Mutations in an antibody Fv modelled against Helicobacter bilis DNA primase

Target, DNA primase from Helicobacter bilis: MPTPLTKPLVCYHEKQTNTQGETMIAKERIQEVKDKDLVNVCERLGIELQKNGRNYVAICPFHIENKASFTINTQKNLWYCFGCGEGGDTIKLYMKMKNVNFVKAIDELSILA

Starting Fv, with each chain numbered sequentially: VH: EVQLVESGGGLVQPGGSLRLSCAASGFSIYDTLIHWVRQAPGKGLEWVASILAMLDITSYADSVKGRFTISADTSKNTAYLQMNSLRAEDTAVYYCARSGRLRDKKTGVPVSYIDYWGQGTLVTVSS VL: DIQMTQSPSSLSASVGDRVTITCRASQSIGDDLAWYQQKPGKAPKLLIYSADNLESGVPSRFSGSRSGTDFTLTISSLQPEDFATYYCQQSYSSRYTFGQGTKVEIK

This is the structural model for those sequences.
């Protein structure tokens, strides 16, 4: 008789799919991508940043304006535009800049230097 | 439904302190710009302070800088205004307000404007 | 700070009148201007954003326009519920400023 199955000690999976066909991504992988430096990602995406104290500012890439209202808090690694009220983390920025969904943004950010 | 409910107003002596609260519902204050705007009796509107909890960014009018502190507790979805070294000229109705996301009707471009105000709470600074 | 000079400070008008209120910015602010209505004992209410966009639920008799740094709120045919105080507000700077207000009174 085979011995009872012992569940492996596995903390997390990198990719899963739910019954609706949506890809479920490991929580740890999501966090690793979120922690990619937003200043560096913005520069790679062609956003011209200016240092403003501890923060960075730019003309927002998501709406037409003639002032720098796009702001990055480097310590929290988050962005917000005071002109349009949009904001988020590195993943949301990438999704908006590339017009891609959450899963594709994580995949592309994972290979971005 | 969006609601902003101010509380904590009252009578206070010059040099005293008071803490106002703004309880928000129907949206998260985490990623919403929250403002305090005051109106002295028979006078116009004066912006006092703003907070964006998401970026931990605050701003203050020169008339209150160094005396007032705006803060947020996102777990309670509540913003606060700590008012110290109060003066007679701080007597006003204090409104809590938020900047909402609206759209330019011709272009579809998102824009941000104060679109909701609370009912206000009266602060009276008098001997 | 950006100063918003509003005129007139008050006006008297009759129901049906065309009312015009102006607001001048001390510098270029593009279209970053809102108009608010405030009735006695009540909080302000957003009427117009981005200089000329009517907020949802605001009657079409209200309109806004810009010429350079001059902004205009127009009420084409004043109604009894329009007697209030009106404020412009610039949102160009994070240090927001309001005009002084215009009180529209019954003649």
């Amino acid at each position: 008789m085979p011995t009872p199955l012992t569940k492996p000690l596995v903390c997390y999976h990198e990719k899963q799919t739910n019954t609706q066909g949506e890809t479920m991504i490991a929580k740890e992988r999501i966090q690793e991508v979120k922690d990619k430096d937003l200043v560096n990602v913005c520069e790679r995406l062609g956003i011209e940043l200016q240092k403003n104290g501890r923060n960075y500012v730019a003309i927002c890439p998501f709406h037409i304006e003639n002032k720098a209202s796009f702001t990055i808090n480097t310590q929290k690694n988050l962005w917000y535009c005071f002109g349009c009220g949009e904001g988020g983390d590195t993943i949301k920025l990438y999704m908006k800049m590339k017009n891609v969904n959450f899963v594709k943004a994580i995949d592309e950010l994972s290979i971005l230097a | 439904e969006v609601q902003l409910v101010e509380s904590g107003g009252g009578l206070v002596q010059p040099g005293g302190s008071l803490r106002l609260s703004c309880a928000a519902s129907g949206f998260s204050i985490y990623d919403t710009l929250i403002h305090w705007v005051r109106q002295a009796p028979g006078k116009g509107l004066e912006w006092v302070a703003s907070i964006l909890a998401m970026l931990d960014i605050t701003s203050y009018a020169d008339s209150v800088k160094g005396r007032f502190t705006i803060s947020a507790d996102t777990s309670k979805n509540t913003a606060y205004l700590q008012m110290n070294s109060l003066r007679a000229e701080d007597t006003a109705v204090y409104y809590c307000a938020r900047s909402g996301r609206l759209r330019d009707k011709k272009t579809g471009v998102p824009v941000s404007y104060i679109d909701y105000w609370g009912q206000g709470t009266l602060v009276t600074v008098s001997s | 700070d950006i100063q918003m000079t509003q005129s007139p400070s008050s006006l008297s008008a009759s129901v049906g009148d065309r009312v015009t209120i102006t607001c001048r910015a001390s510098q270029s602010i593009g279209d970053d201007l809102a108009w608010y209505q405030q009735k006695p004992g009540k909080a302000p209410k957003l009427l117009i954003y981005s200089a000329d966009n009517l907020e949802s639920g605001v009657p079409s008799r209200f309109s806004g326009s810009r010429s350079g740094t001059d902004f205009t709120l127009t009420i084409s045919s004043l109604q009894p519920e329009d007697f209030a105080t009106y404020y412009c507000q610039q949102s160009y700077s994070s240090r927001y400023t309001f005009g002084q207000g215009t009180k529209v009174e019954i003649k």

All structures and outcomes here are computed rather than measured, and real binding may differ.

(1) Computed against the starting design, heavy I to V at position 29 with heavy M to L at position 54 is positive for binding. Position 29, in CDR-H1, makes no lasting target contact with either side chain. In CDR-H2, L54 keeps the backbone hydrogen bond to target K76 and the packing on L78, but trades G87 and G88 for Y80. A branched aliphatic group may suit that aromatic ring, although the mutations are not tested separately. This variant becomes the incumbent, the design to be mutated next.

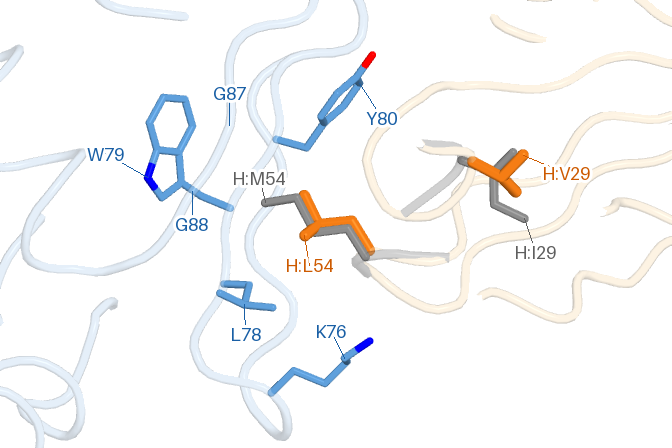
Heavy M to L at position 54 and I to V at position 29, with old side chains gray, new ones orange, and target residues including K76, L78 and Y80 blue. Only one of the repeated predictions is pictured each time, with dashes for its possible hydrogen bonds; the text follows the consensus of the predictions, so the two can differ.

(2) Following heavy L to I at position 52 and heavy P to T at position 110, the Fv is predicted to bind more strongly. I52 lies against target Y80 and F82, as leucine did. In CDR-H3, T110 stays on target C84 but gives up proline's contact with E86. The contacts do not explain the gain. Both mutations are carried forward.

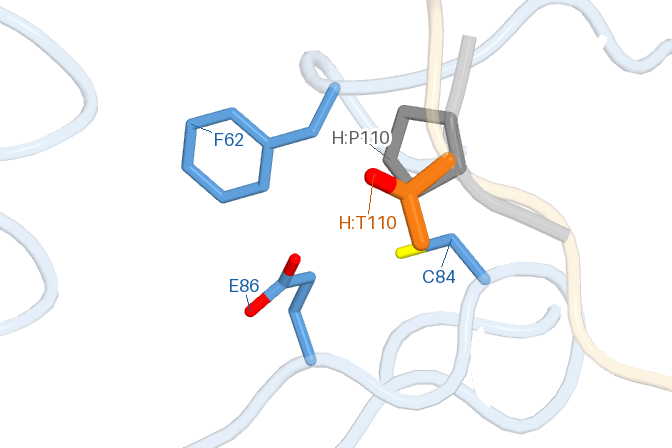
Heavy P to T at position 110, with target F62, C84 and E86.

(3) With heavy S to V at position 112 and light S to N at position 93, predicted affinity falls. V112 still meets target C84, but the main-chain hydrogen bond from serine to target G83 is gone, as is the packing of heavy R101 on target E86. Light N93 loses a marginal contact with target K67. Valine's branch may hold the two backbones apart. The incumbent stays.

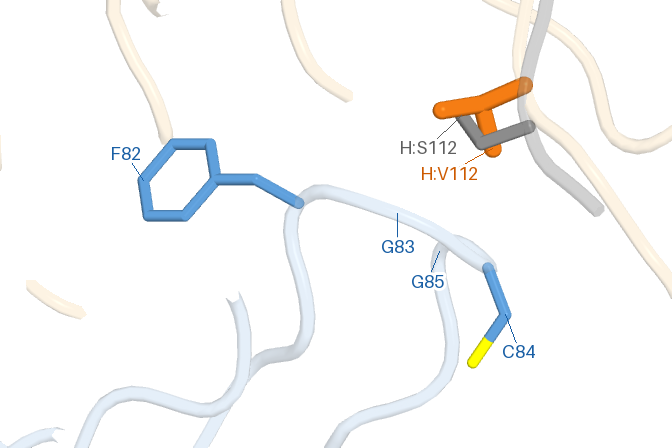
Heavy S to V at position 112, with target F82, G83, C84 and G85.

(4) The modelled interaction suffers greatly with heavy T to M at position 110 and light Y to I at position 92. Whereas threonine rested on target C84, the longer methionine only grazes H63, C84 and E86. Light I92 retains tyrosine's packing and backbone hydrogen bond with target K67, while heavy I57 leaves target F82. A poor fit near C84 or the missing aromatic ring could be responsible. Neither mutation is kept.

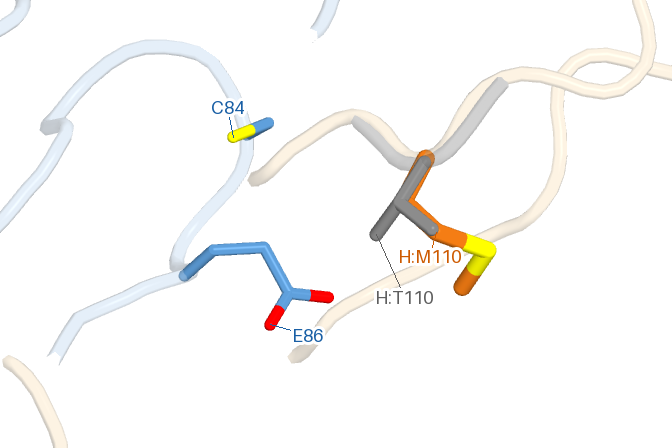
Heavy T to M at position 110, with target C84 and E86.

(5) Heavy L to I at position 55 with heavy V to Y at position 109 is computed as positive for binding relative to the incumbent. I55 preserves leucine's backbone hydrogen bond to target N73 and its packing on T71, N73, L78, W79 and Y80, and also reaches F82. The larger Y109 extends from target H63 to I64. Elsewhere, heavy D56 settles against target K76 and heavy R101 forms a salt bridge with target E86. Fuller coverage of both patches plausibly contributes. This variant is the new incumbent.

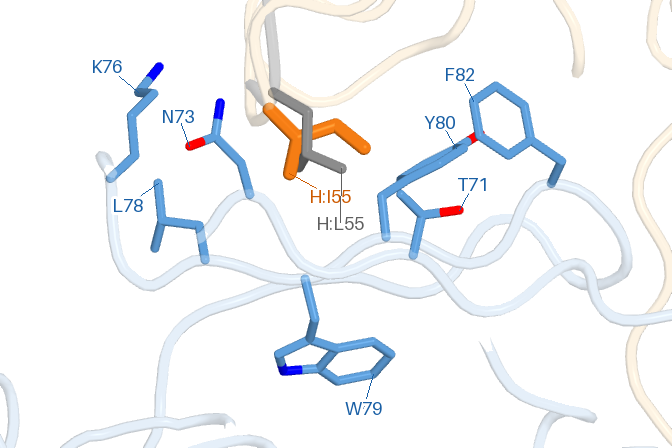
Heavy L to I at position 55, with target T71, N73, L78, W79, Y80 and F82.

(6) After heavy I to T at position 55 and heavy Y to T at position 109, the Fv is expected to bind far more weakly. T55 keeps the hydrogen bond to target N73 but no longer packs on T71, N73 or F82, and T109 reaches target H63 but not I64. The salt bridges from heavy D56 to target K76 and heavy R101 to target E86 both break. Threonine probably offers too little nonpolar surface at these sites, despite a new contact between light S94 and target F82. The incumbent stands.

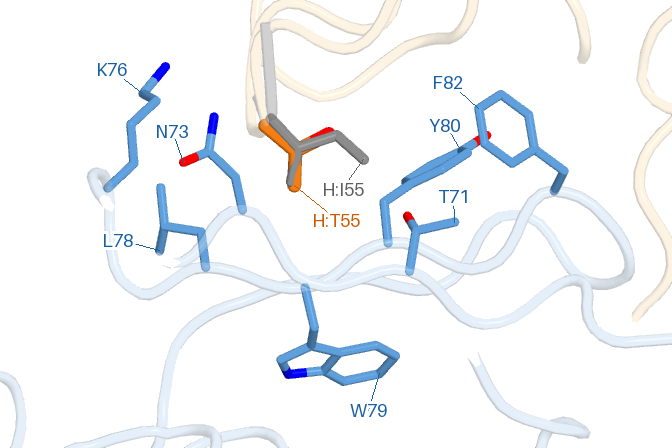
Heavy I to T at position 55, with target T71, N73, L78, W79, Y80 and F82.

(7) When heavy R to K at position 101 and heavy D to N at position 104 are introduced, predicted affinity roughly holds. K101 maintains the salt bridge to target E86 and the packing on G85, but loses arginine's hydrogen bond to the G85 backbone and its packing on E86. It also lies near the like charge of target K92. Neither residue at 104 steadily contacts the target. Retaining a positive charge at 101 may be enough here. The incumbent is unchanged.

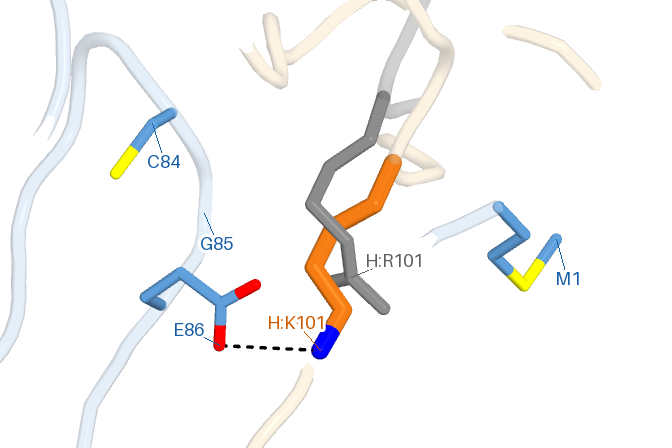
Heavy R to K at position 101, with target C84, G85 and E86.

(8) The predicted interaction suffers severely with heavy S to Y at position 112 and light Y to W at position 92. Previously, heavy S112 lay against target G83 and C84, and light Y92 against target K67. The variant cannot be placed reliably on the target, so its contacts are unknown. Both side chains grow, and crowding at the close backbone approach to G83 is one possible cause. Both mutations are dropped.

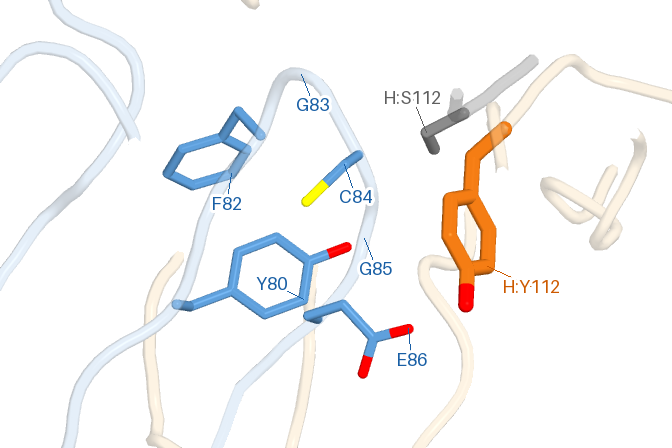
Heavy S to Y at position 112, with target F82, G83, C84 and G85.

(9) Computed against the incumbent, heavy I to F at position 57 with heavy Y to G at position 109 is negative for binding. F57 contacts target F82 just as isoleucine did, so the ring finds no additional partner. G109, lacking a side chain, lets go of target H63 and I64. That uncovered patch is the more evident explanation, though not an isolated one. The incumbent remains.

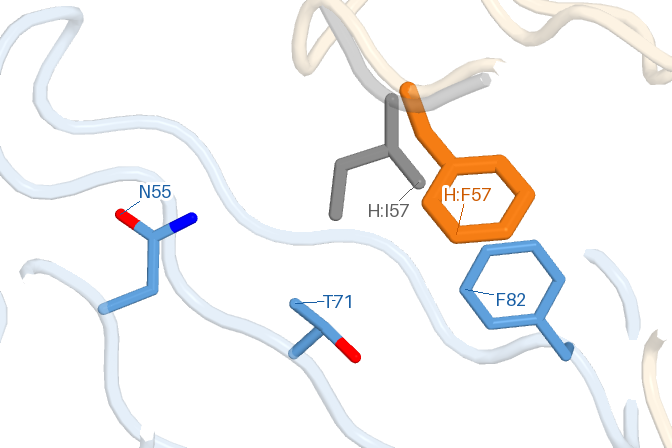
Heavy I to F at position 57, with target N55, T71 and F82.

(10) Following heavy T to P at position 110 and heavy S to G at position 112, modelled binding is much weaker. The restored proline packs on target C84, as threonine did. G112 preserves the main-chain hydrogen bond to target G83 but loses the contact with C84. The hydrogen bond alone therefore appears insufficient, and glycine may also loosen the loop. The variant is not retained.

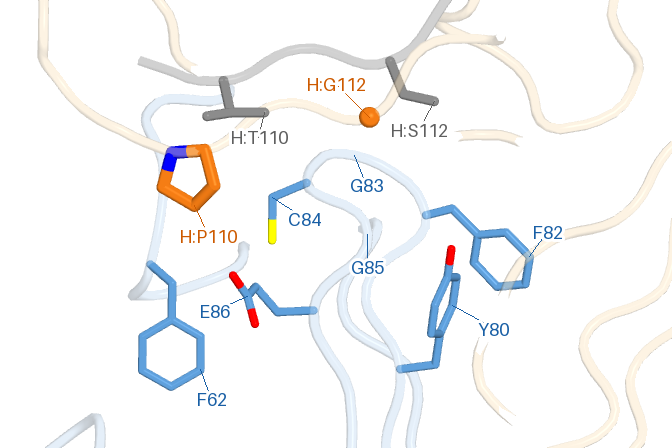
Heavy S to G at position 112 and T to P at position 110, with target G83, C84 and E86.

(11) With heavy I to W at position 52 and heavy R to K at position 101, predicted affinity falls sharply. W52 spreads beyond target Y80 and F82 to C81, G85 and E86, and the Fv shifts on the target. Heavy A53 and L54 lose their backbone hydrogen bonds to target K76, and heavy L54 leaves target L78. K101 still bridges to target E86, again near K92. Since that lysine was tolerated in variant 7, the bulky tryptophan is the likelier cause, apparently displacing CDR-H2 even as it adds contacts. The incumbent is kept.

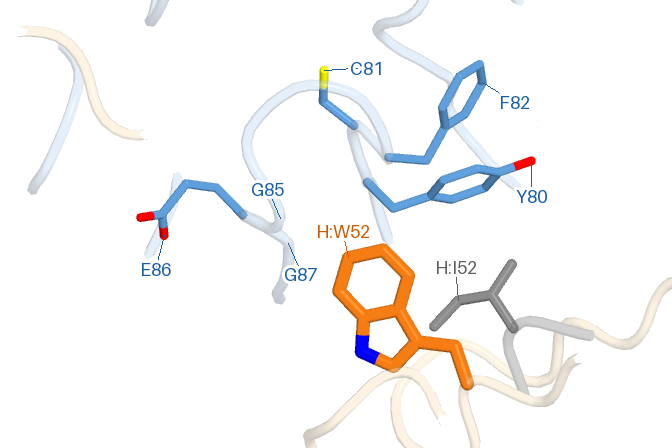
Heavy I to W at position 52, with target Y80, C81, F82, G85 and E86.

(12) The computed interaction suffers heavily with heavy T to V at position 107 and heavy T to V at position 110. V107 loses threonine's contact with target I64, and V110 merely brushes H63, G83 and C84 instead of resting on C84. The two amino acids have nearly the same shape, so a hydroxyl may help arrange CDR-H3, although neither threonine shows a hydrogen bond to the target. Both threonines stay.

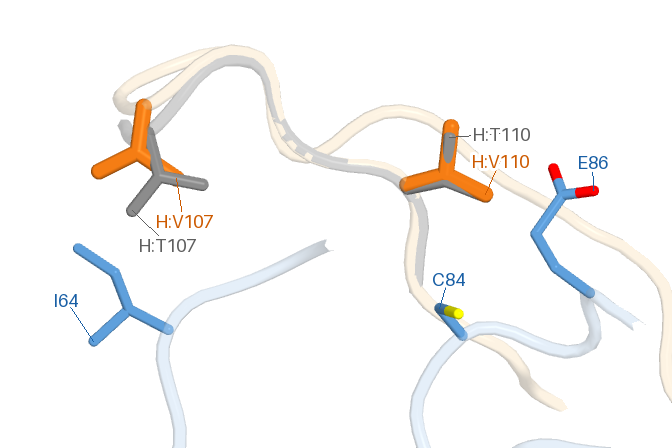
Heavy T to V at positions 107 and 110, with target I64, C84 and E86.

(13) Heavy Y to G at position 30 with heavy I to L at position 55 is computed as negative for binding versus the incumbent. Y30 skimmed target K76 and L78, whereas G30 skims L9. L55 keeps its other partners but misses target F82, which heavy L33 and I52 also leave, and heavy A53 loses its hydrogen bond to target K76. New contacts with target K7, P8 and N66 apparently do not make up for the thinner packing around F82. Neither mutation is adopted.

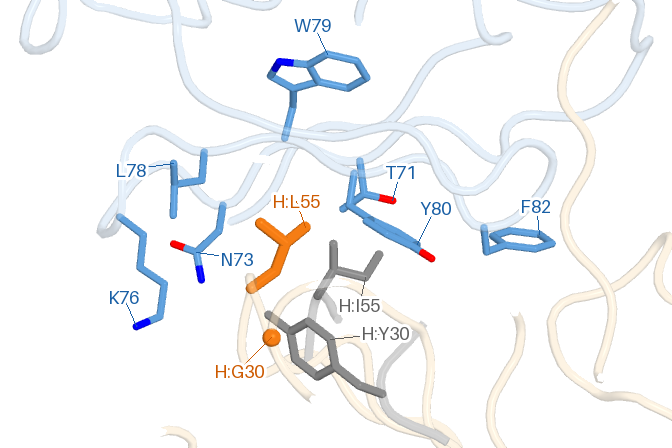
Heavy I to L at position 55 and Y to G at position 30, with target K76, L78, Y80 and F82.

(14) After heavy L to T at position 33 and heavy L to I at position 54, the Fv is predicted to bind far more weakly. In CDR-H1, T33 exchanges packing on target F82 for a hydrogen bond to Y80. I54 retains only target Y80, losing L78, G87 and the backbone hydrogen bond to K76. Heavy I52 and I55 also come off target F82. The new polar contact seems a poor substitute for this hydrophobic cluster, and branching beside the backbone may not suit position 54. The incumbent stands.

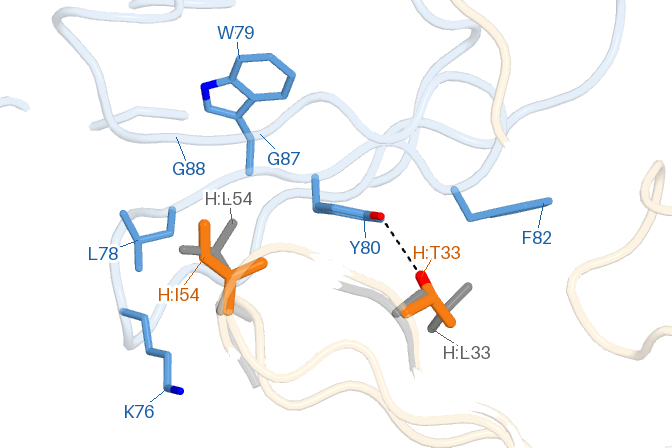
Heavy L to I at position 54 and L to T at position 33, with target K76, L78, Y80 and F82.

(15) When heavy D to L at position 56 and heavy Y to K at position 109 are introduced, expected affinity falls. L56 still touches target K76 but, being uncharged, cannot form aspartate's salt bridge. K109 contacts target H63 without I64, and the bridge from heavy R101 to target E86 also disappears. Lost charge pairing and reduced packing may both contribute. The incumbent is retained.

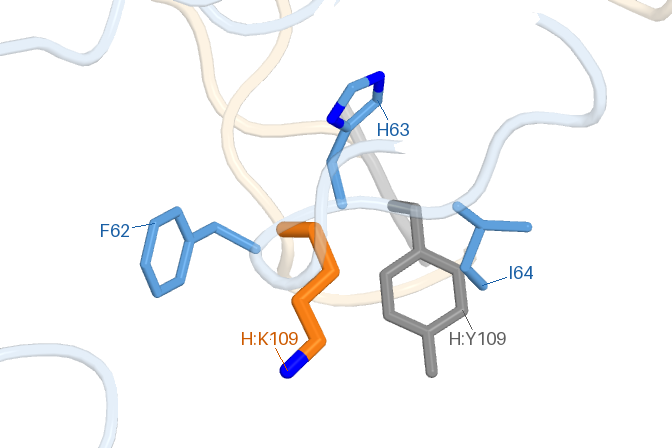
Heavy Y to K at position 109, with target F62, H63 and I64.

(16) The modelled interaction suffers greatly with heavy L to A at position 33 and heavy S to I at position 112. A33 falls short of target F82 and only grazes Y80. I112 packs on target F82, C84 and G85 but forfeits the main-chain hydrogen bond to G83, as valine did. Heavy I55 leaves target F82, and target K76 loses both its hydrogen bond with heavy L54 and its salt bridge with heavy D56. Added bulk at 112 apparently cannot offset these losses. Both mutations are discarded.

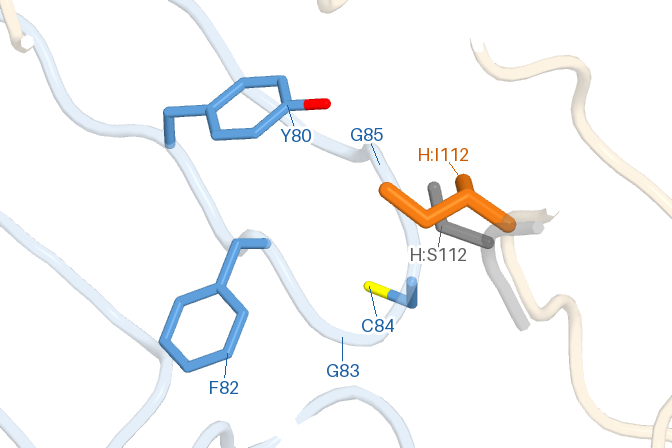
Heavy S to I at position 112, with target F82, G83, C84 and G85.

(17) Computed against the incumbent, heavy L to S at position 54 with heavy S to T at position 112 is strongly negative for binding. No dependable binding geometry emerges, so new contacts cannot be assigned. Serine removes the nonpolar bulk that covered target L78, Y80 and G87, while threonine adds a branch beside target G83 and C84. Either could unsettle the interface. The incumbent stays.

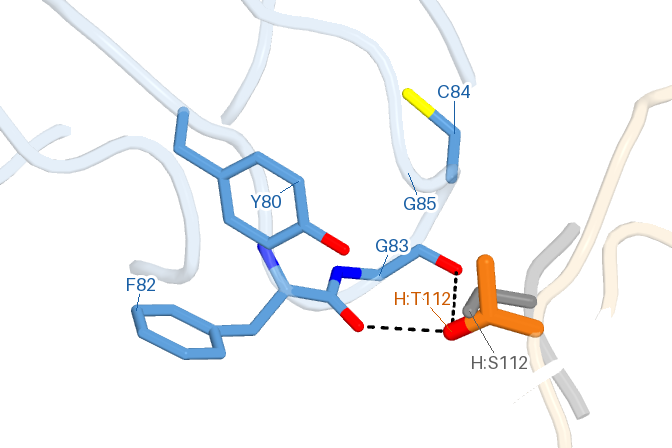
Heavy S to T at position 112, with target F82, G83, C84 and G85.

The best design overall is variant 5, which has a confidently modelled interface and is predicted to bind far better than the start. Its light chain is unchanged, and its heavy chain carries V29, I52, L54, I55, T110 and Y109.

Final Fv: VH: EVQLVESGGGLVQPGGSLRLSCAASGFSVYDTLIHWVRQAPGKGLEWVASIIALIDITSYADSVKGRFTISADTSKNTAYLQMNSLRAEDTAVYYCARSGRLRDKKTGYTVSYIDYWGQGTLVTVSS VL: DIQMTQSPSSLSASVGDRVTITCRASQSIGDDLAWYQQKPGKAPKLLIYSADNLESGVPSRFSGSRSGTDFTLTISSLQPEDFATYYCQQSYSSRYTFGQGTKVEIK

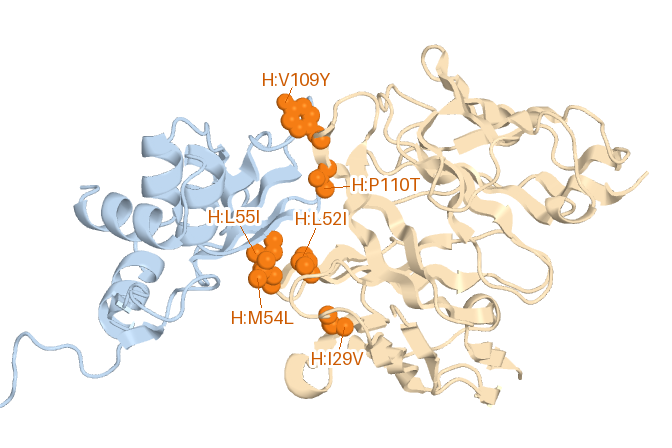
The whole final complex, with the target pale blue, the Fv pale orange, and side chains that differ from the start as orange spheres.

The predictions favor medium-sized aliphatic side chains over target L78, Y80 and F82, supplied by heavy L33, I52, L54, I55 and I57, with CDR-H2 backbone hydrogen bonds to target N73 and K76. Beside this patch, they favor an acid at heavy 56 for target K76 and a base at heavy 101 for target E86. In CDR-H3, the preferred residues are serine at heavy 112 for target G83 and C84, threonines at heavy 107 and 110 for target I64 and C84, and tyrosine at heavy 109 across target H63 and I64. Light Y92 completes the interface at target K67.

Because the mutations come in pairs, individual preferences remain inferences. With that caveat, the predictions argue against tryptophan at heavy 52, small or polar residues at heavy 33, 54 and 55, and removing the ring at heavy 109 or the charge at heavy 56. They also discourage replacing heavy T110 or S112, since every variant that does so fares worse.